Fitting a nanobody to enhancer of rudimentary homolog

This site on enhancer of rudimentary homolog, from Peromyscus, posed a problem of mixed chemistry. Its helices and loops set oily and aromatic side chains among acids and bases, so a binder had to cover the nonpolar surface without stranding the charges nearby.

The target sequence: MSHTILLVQPHQEVRRQDLRYESVNECTEDVCKMYEEHLKRMNPNSPSITYDISQLFDFIDDLADPSCLVDRADTQTYQRYNKDWIKEKIYVLLPRQAQKAGK

The starting nanobody: QVQLQESGGGLVQPGGSLRLSCAASGRVSKYDRMSWFRQAPGKEREFVAVALKFLDKTFYADSVQGRFTVSRDDAKNTVYLQMNSLKPEDTAVYYCAIIRLIIRRGETVYWGQGTQVTVSA

Predicted complex (target, then binder):
Amino acid sequence: MSHTILLVQPHQEVRRQDLRYESVNECTEDVCKMYEEHLKRMNPNSPSITYDISQLFDFIDDLADPSCLVDRADTQTYQRYNKDWIKEKIYVLLPRQAQKAGK
Amino acid sequence: QVQLQESGGGLVQPGGSLRLSCAASGRVSKYDRMSWFRQAPGKEREFVAVALKFLDKTFYADSVQGRFTVSRDDAKNTVYLQMNSLKPEDTAVYYCAIIRLIIRRGETVYWGQGTQVTVSA
């Protein structure tokens, strides 16, 4: 049972994926984590990752045609949203983050 | 680093109008929230208005809704607060603020030095 489905190709070496979530909040969090995995690969010695929202949004702009399907309650159908909607949800839903560093 | 300079404060009679300006130096992005806050004597600093360029939206404290208008000129890195129908309770130091979201940390706030607005007969 998926409330939210993200259709995304995280980078050119990975196939297009259908990532499933229980909420829009969970989906937007995972989008942030995709960028963070990229940053960790570039900076493996950093104990924590923080970044400007403009950096995340440039990353999203570089994704190949991302879209988000959100369950319309009692209709068994999905509403489709584009990357601009995804950016707006991140901008509104994630004003602050608890920072967890790796060990 | 961002530096903010407010101007346009002063003494005005009830029912009058003032326009505050805040010029930012340094880098300001369309994702930064350009805001006005105010602090009356003996009170906590309170939110007045915010302009969200990215969402093309403005928000206001209930106490100023319909009387104040926030706008921004991105070419000049300047935010304005048009204050109409001023009341004695609007008397405060008005602060410009830029609120920048840093993901996994929260918000960084850059404050101006403030400009005094006094509404008195």

Residues are numbered sequentially along each chain, not by an antibody scheme. All structures and binding effects here came from computation rather than experiment.

At the start, the binder's Tyr31 in CDR1 lay against the target's Ile53, Ser54 and Phe57, while Phe54 and Leu55 in CDR2 covered the target's Tyr91. In CDR3, Leu101 and Ile103 met the target's Ile53, and Arg104 paired with the target's Glu29 and Glu36. Each round changed the running best, initially this design.

Round 1 combined Y31M with E107Y in CDR3, and computed binding went down. Met31 kept the old tyrosine's contacts, and Tyr107 reached the target's Ala98 and Ala101, but the binder's Arg33 lost its hydrogen bond to the backbone of target Tyr91. Neither change could be blamed separately.

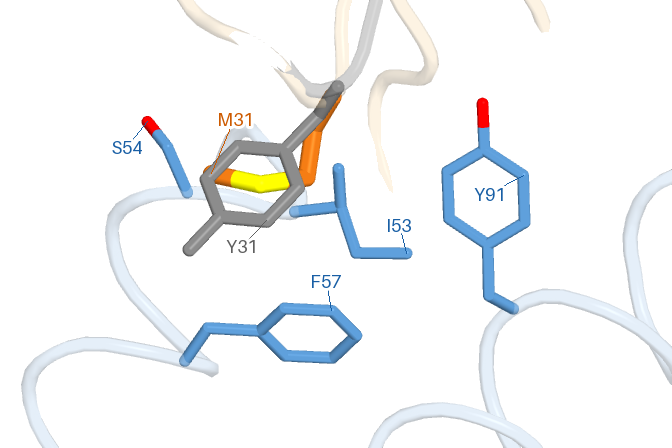
Y31M with target Ile53, Ser54, Phe57 and Tyr91, showing the old side chain in gray, the new in orange and the target's residues in blue. Here and below, any dashes link polar atoms that lie close in one sampled model; the discussion ignores those that don't recur across predictions.

Round 2 made R33E in CDR1 and L52R in CDR2. The modelled interface improved, and the pair entered the running best. Where Arg33 had bonded to the backbone of target Tyr91, Glu33 hydrogen-bonded to target Tyr91 and Gln99 and formed a salt bridge with target Arg96. Leu52 had only grazed the target, whereas Arg52 bonded to Gln99, though it brought its positive charge near Arg96. An acid between two arginines plausibly helped, but the changes were not tested apart.

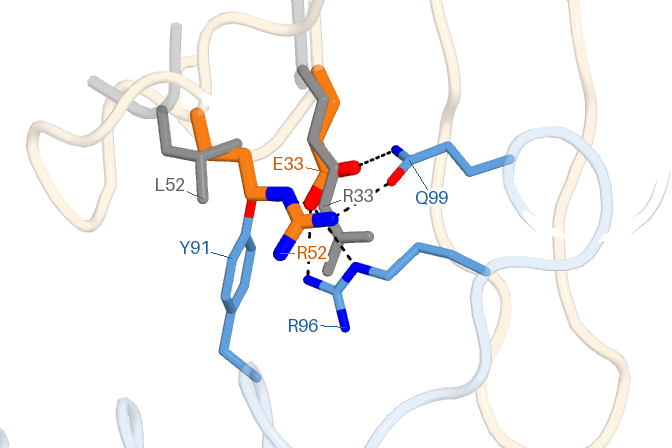
R33E and L52R with target Tyr91, Arg96 and Gln99.

Round 3, R105S in CDR3, scored level with the running best and was not kept. The arginine had no lasting contact, and the serine's new touch on target Thr50 apparently added little.

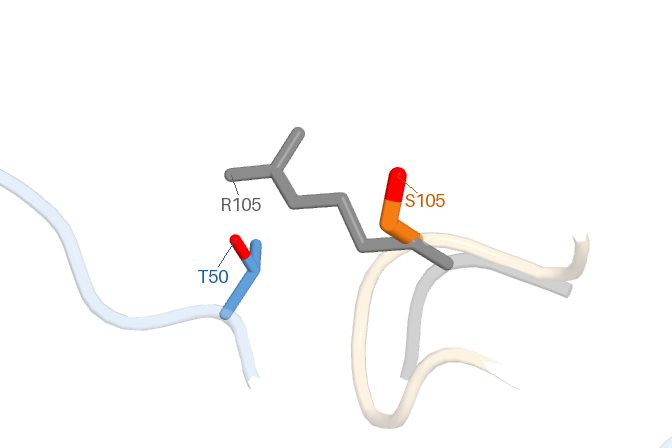
R105S with target Thr50.

With E107S in round 4, computed binding fell. In the running best, Glu107 now rested against the target's Arg96 and Gln97 and hydrogen-bonded to the backbone of Gln97 and Ala98. Serine held only Gln97, probably being too short to span this loop.

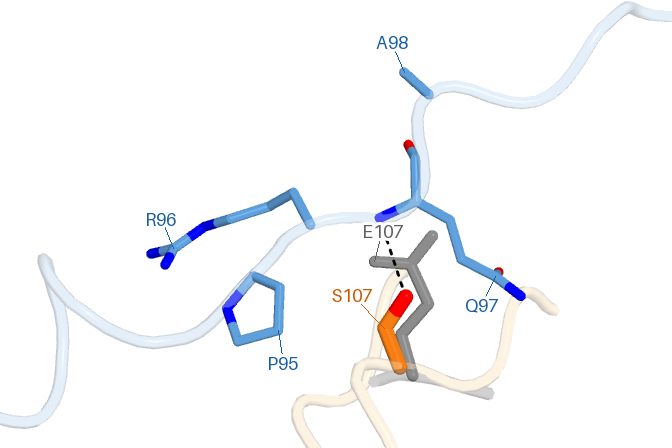
E107S with target Pro95, Arg96, Gln97 and Ala98.

Round 5 paired F54V with I102V in CDR3, and the modelled interface deteriorated. The binder's Phe54 had spanned target Phe57, Lys87, Glu88 and Tyr91, while valine reached only Glu88 and Tyr91. Val102 merely brushed target Asp52, where isoleucine had rested. Both smaller side chains left surface uncovered.

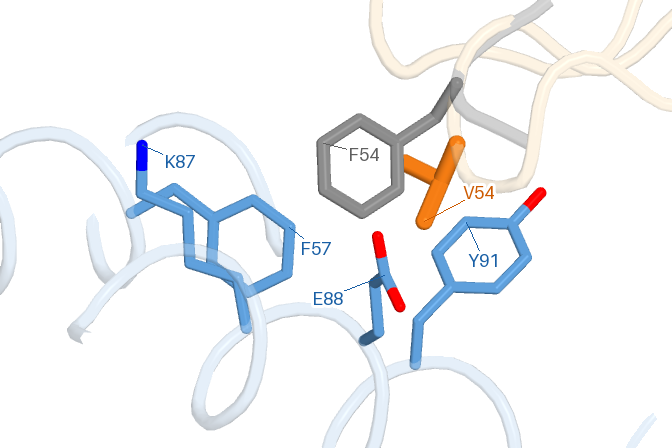
F54V with target Phe57, Lys87, Glu88 and Tyr91.

Y31H and L101V, in round 6, left computed binding about unchanged and were not carried forward. His31 gave up target Ile53 and traded a backbone hydrogen bond with Tyr91 for one with target Ser54. Val101 kept leucine's backbone bond to Ile53 but lost touch with Tyr91. Gains and losses may have cancelled.

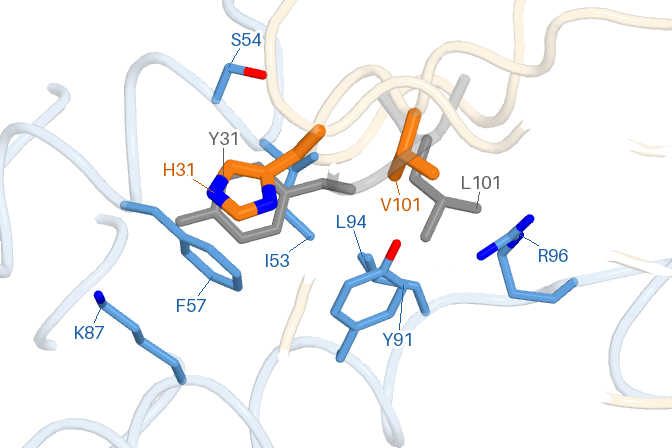
L101V and Y31H with target Ile53, Ser54, Phe57, Tyr91, Leu94 and Arg96.

Round 7 tried E33F with L101Y and scored far below the running best. No reliable bound structure emerged, so new contacts could not be read. Phenylalanine could not replace Glu33's salt bridge, and tyrosine may have crowded Leu101's place among target Ile53, Tyr91, Leu94 and Arg96.

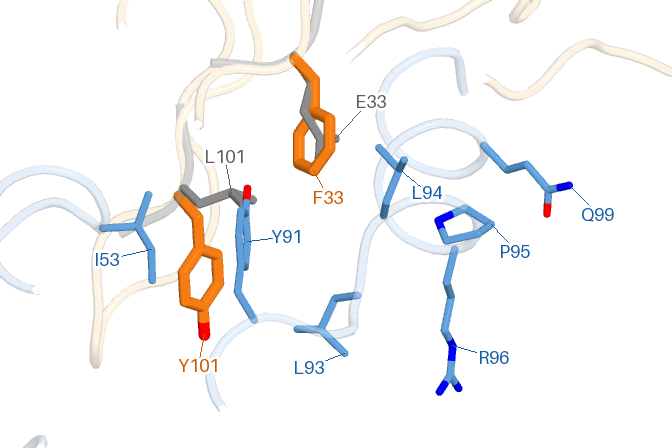
L101Y and E33F with target Ile53, Tyr91, Leu94, Arg96 and Gln99.

In round 8, Y31A with F54I sent computed binding sharply down. Of the tyrosine's partners, Ala31 retained only target Phe57, and Ile54 lost target Lys87 and Glu88. Removing both rings probably left this helical face poorly covered.

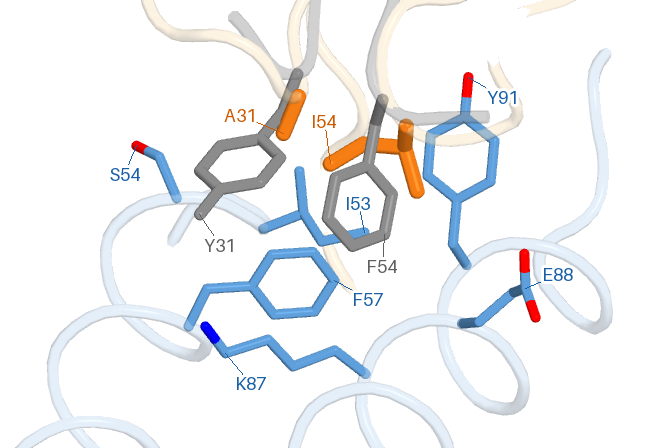
Y31A and F54I with target Ile53, Ser54, Phe57, Lys87, Glu88 and Tyr91.

Round 9 introduced E107W, and the modelled interface deteriorated. Tryptophan lay against target Tyr91, Arg96 and Gln97 and bonded to the backbone of Pro95, but glutamate's bonds to Gln97 and Ala98 vanished. Bulk seemed a poor substitute for those polar links.

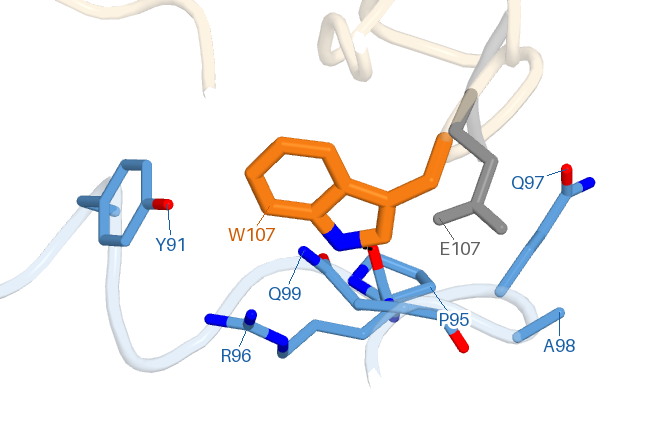
E107W with target Tyr91, Pro95, Arg96, Gln97 and Ala98.

L55S and R104K together, in round 10, scored far below the running best. Leu55 had covered target Tyr91 and Val92, whereas serine scarcely reached Tyr91. Lys104 paired with target Glu36 alone, where arginine's broader charged group had also engaged Glu29. Either loss could have mattered.

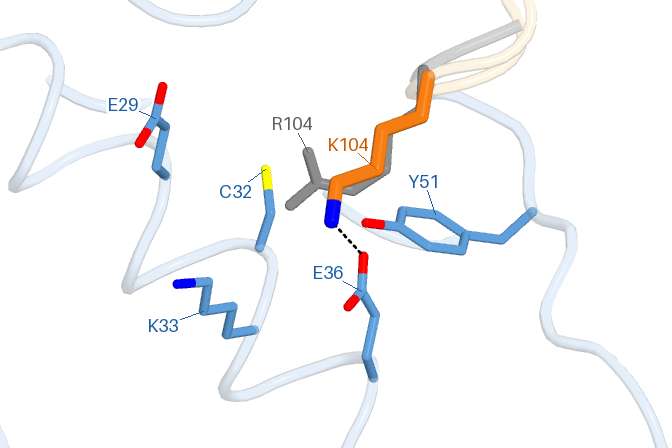
R104K with target Glu29, Cys32, Lys33, Glu36 and Tyr51.

Round 11 made E107A, and computed binding dropped. Alanine touched target Gln97 but made none of glutamate's hydrogen bonds. With serine and tryptophan also falling short, the position appeared to need a carboxylate with some reach.

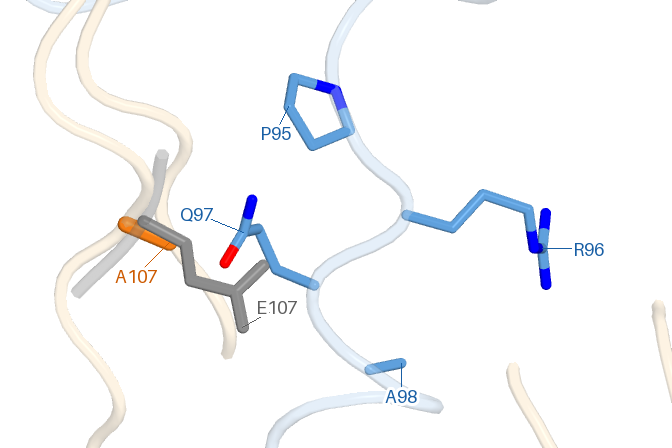
E107A with target Pro95, Arg96, Gln97 and Ala98.

Under Y31R and V50S in round 12, the modelled interface deteriorated severely. The complex could not be placed with any certainty, leaving no contacts to explain the result. Arginine may have suited the surface around target Phe57 poorly, while Val50 in CDR2, which had hardly met the target, may have supported the nanobody's own fold.

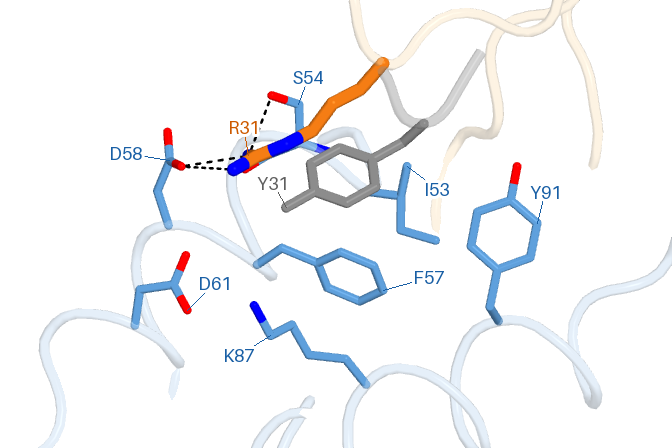
Y31R with target Ile53, Ser54, Phe57, Asp58, Lys87 and Tyr91.

Round 13 combined S29Q in CDR1 with E33Q, and computed binding fell steeply. Ser29 had skimmed target Ser54, and Gln29 instead touched target Asp52. Gln33 still bonded to target Tyr91 but lost Gln99 and the salt bridge with Arg96. The missing charge was a likely cause, though not an isolated one.

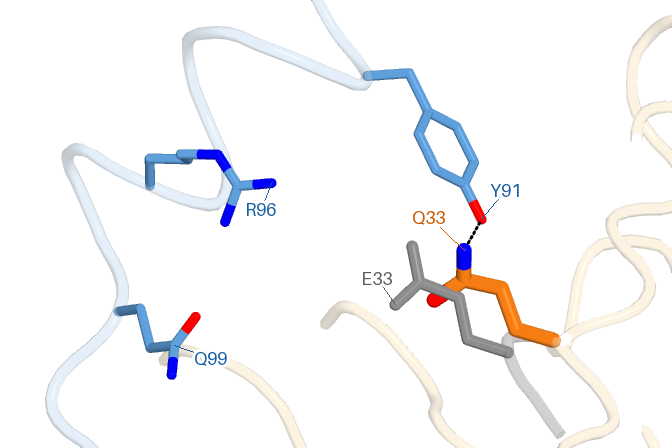
E33Q with target Tyr91, Arg96 and Gln99.

Round 14 tested Y31H alone, which scored above the running best and replaced it. As in round 6, histidine stayed against target Ser54 and Phe57 and moved the backbone bond from Tyr91 to Ser54. The binder's Ser29 gained a hydrogen bond to target Asp52, and Lys30 a salt bridge with target Asp58. A compact ring may have let CDR1 settle differently, and the comparison suggested that L101V had offset this gain earlier.

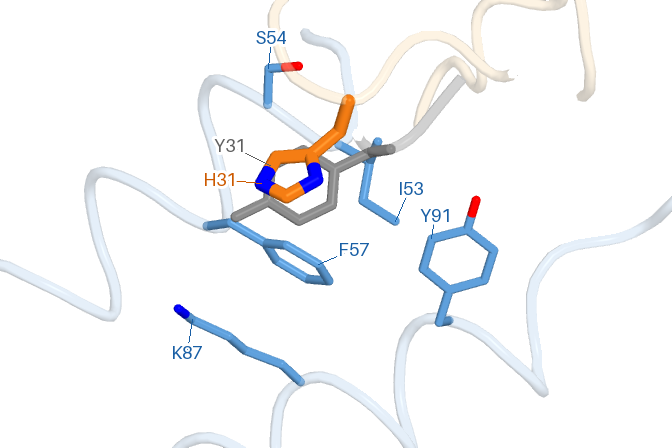
Y31H with target Ile53, Ser54, Phe57, Lys87 and Tyr91.

Round 15 brought R52N and I103L, and the modelled interface deteriorated greatly. Asn52 kept arginine's contacts with target Tyr91, and Leu103 kept isoleucine's with target Tyr51, Ile53, Leu56 and Leu94. These local contacts did not explain the drop, although CDR1 exchanged its newly gained polar links for others.

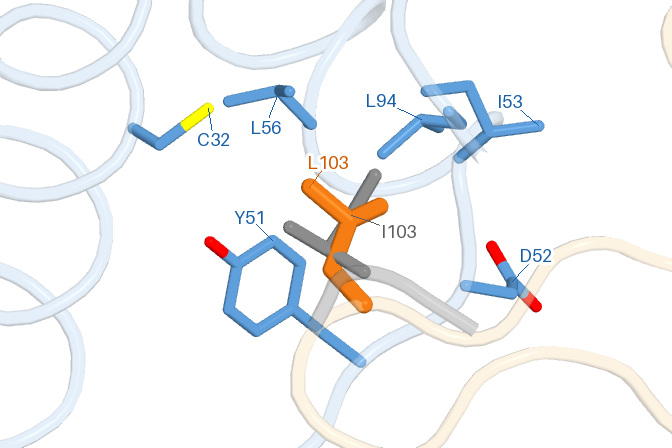
I103L with target Tyr51, Ile53, Leu56 and Leu94.

Computed binding went far down in round 16, with R100Y in CDR3. Arg100 had lain against target Asp52, while tyrosine found no stable partner, and the binder's Ser29 also lost its bond to that aspartate. A positive side chain seemed to suit this acidic spot, even without a salt bridge.

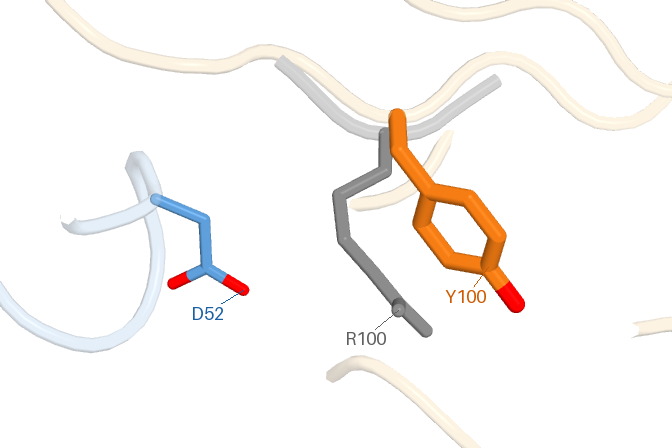
R100Y with target Asp52.

Round 17 made K53R in CDR2 and G106T in CDR3. The modelled interface improved, and both joined the running best. Neither lysine nor arginine at binder position 53 held a contact, but Thr106 rested on target Gln97, where glycine had only grazed Pro95. That contact was the more visible explanation, though the pair was never separated and Lys30's salt bridge was lost.

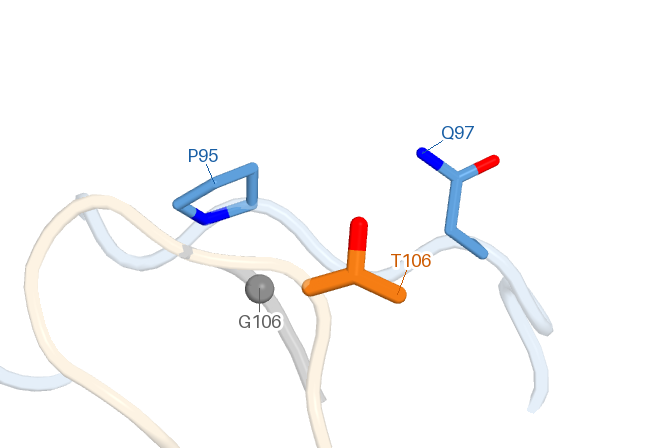
G106T with target Pro95 and Gln97.

Round 18, E33D with F59W in CDR2, scored far below the running best. Asp33 kept the hydrogen bond to target Tyr91 but lost the salt bridge to Arg96, presumably for lack of length. Neither ring at binder position 59 engaged the target, though an indirect effect remained possible.

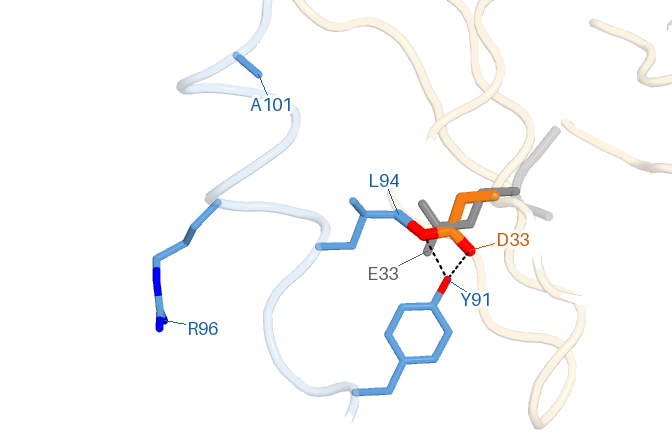
E33D with target Tyr91, Leu94, Arg96 and Ala101.

The best design overall came from round 17 and carried Y31H, R33E, L52R, K53R and G106T. It scored far above the start, with a confidently modelled interface.

Its sequence: QVQLQESGGGLVQPGGSLRLSCAASGRVSKHDEMSWFRQAPGKEREFVAVARRFLDKTFYADSVQGRFTVSRDDAKNTVYLQMNSLKPEDTAVYYCAIIRLIIRRTETVYWGQGTQVTVSA

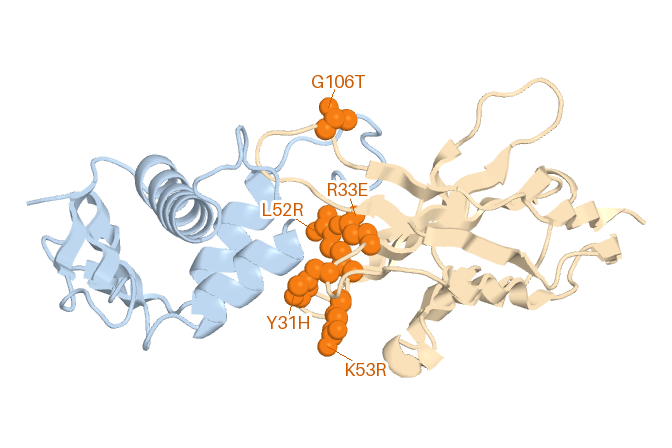
The final complex, with the target in pale blue, the binder in pale orange and side chains that differ from the start as orange spheres.

The predictions favored a nonpolar center with well-matched charges around it. The binder's Leu101 and Ile103 covered target Ile53 and Leu94 and made backbone bonds to target Ile53 and Tyr51. The helical face suited rings, with binder His31 against target Ser54 and Phe57, and binder Phe54 across target Phe57, Lys87, Glu88 and Tyr91. The target loop around Arg96 favored full-length glutamates at binder positions 33 and 107, in a design that also had Arg52 beside target Tyr91 and Thr106 against Gln97. The target's acids suited arginines, Arg100 at Asp52 and Arg104 at Glu29 and Glu36.

The clearest things to avoid, in these predictions, were replacing Glu107 and putting tyrosine in place of Arg100. On the weaker evidence of paired changes, they also disfavored shortening or neutralizing Glu33, shrinking Phe54 or Leu55, placing alanine or arginine at position 31, and enlarging Leu101.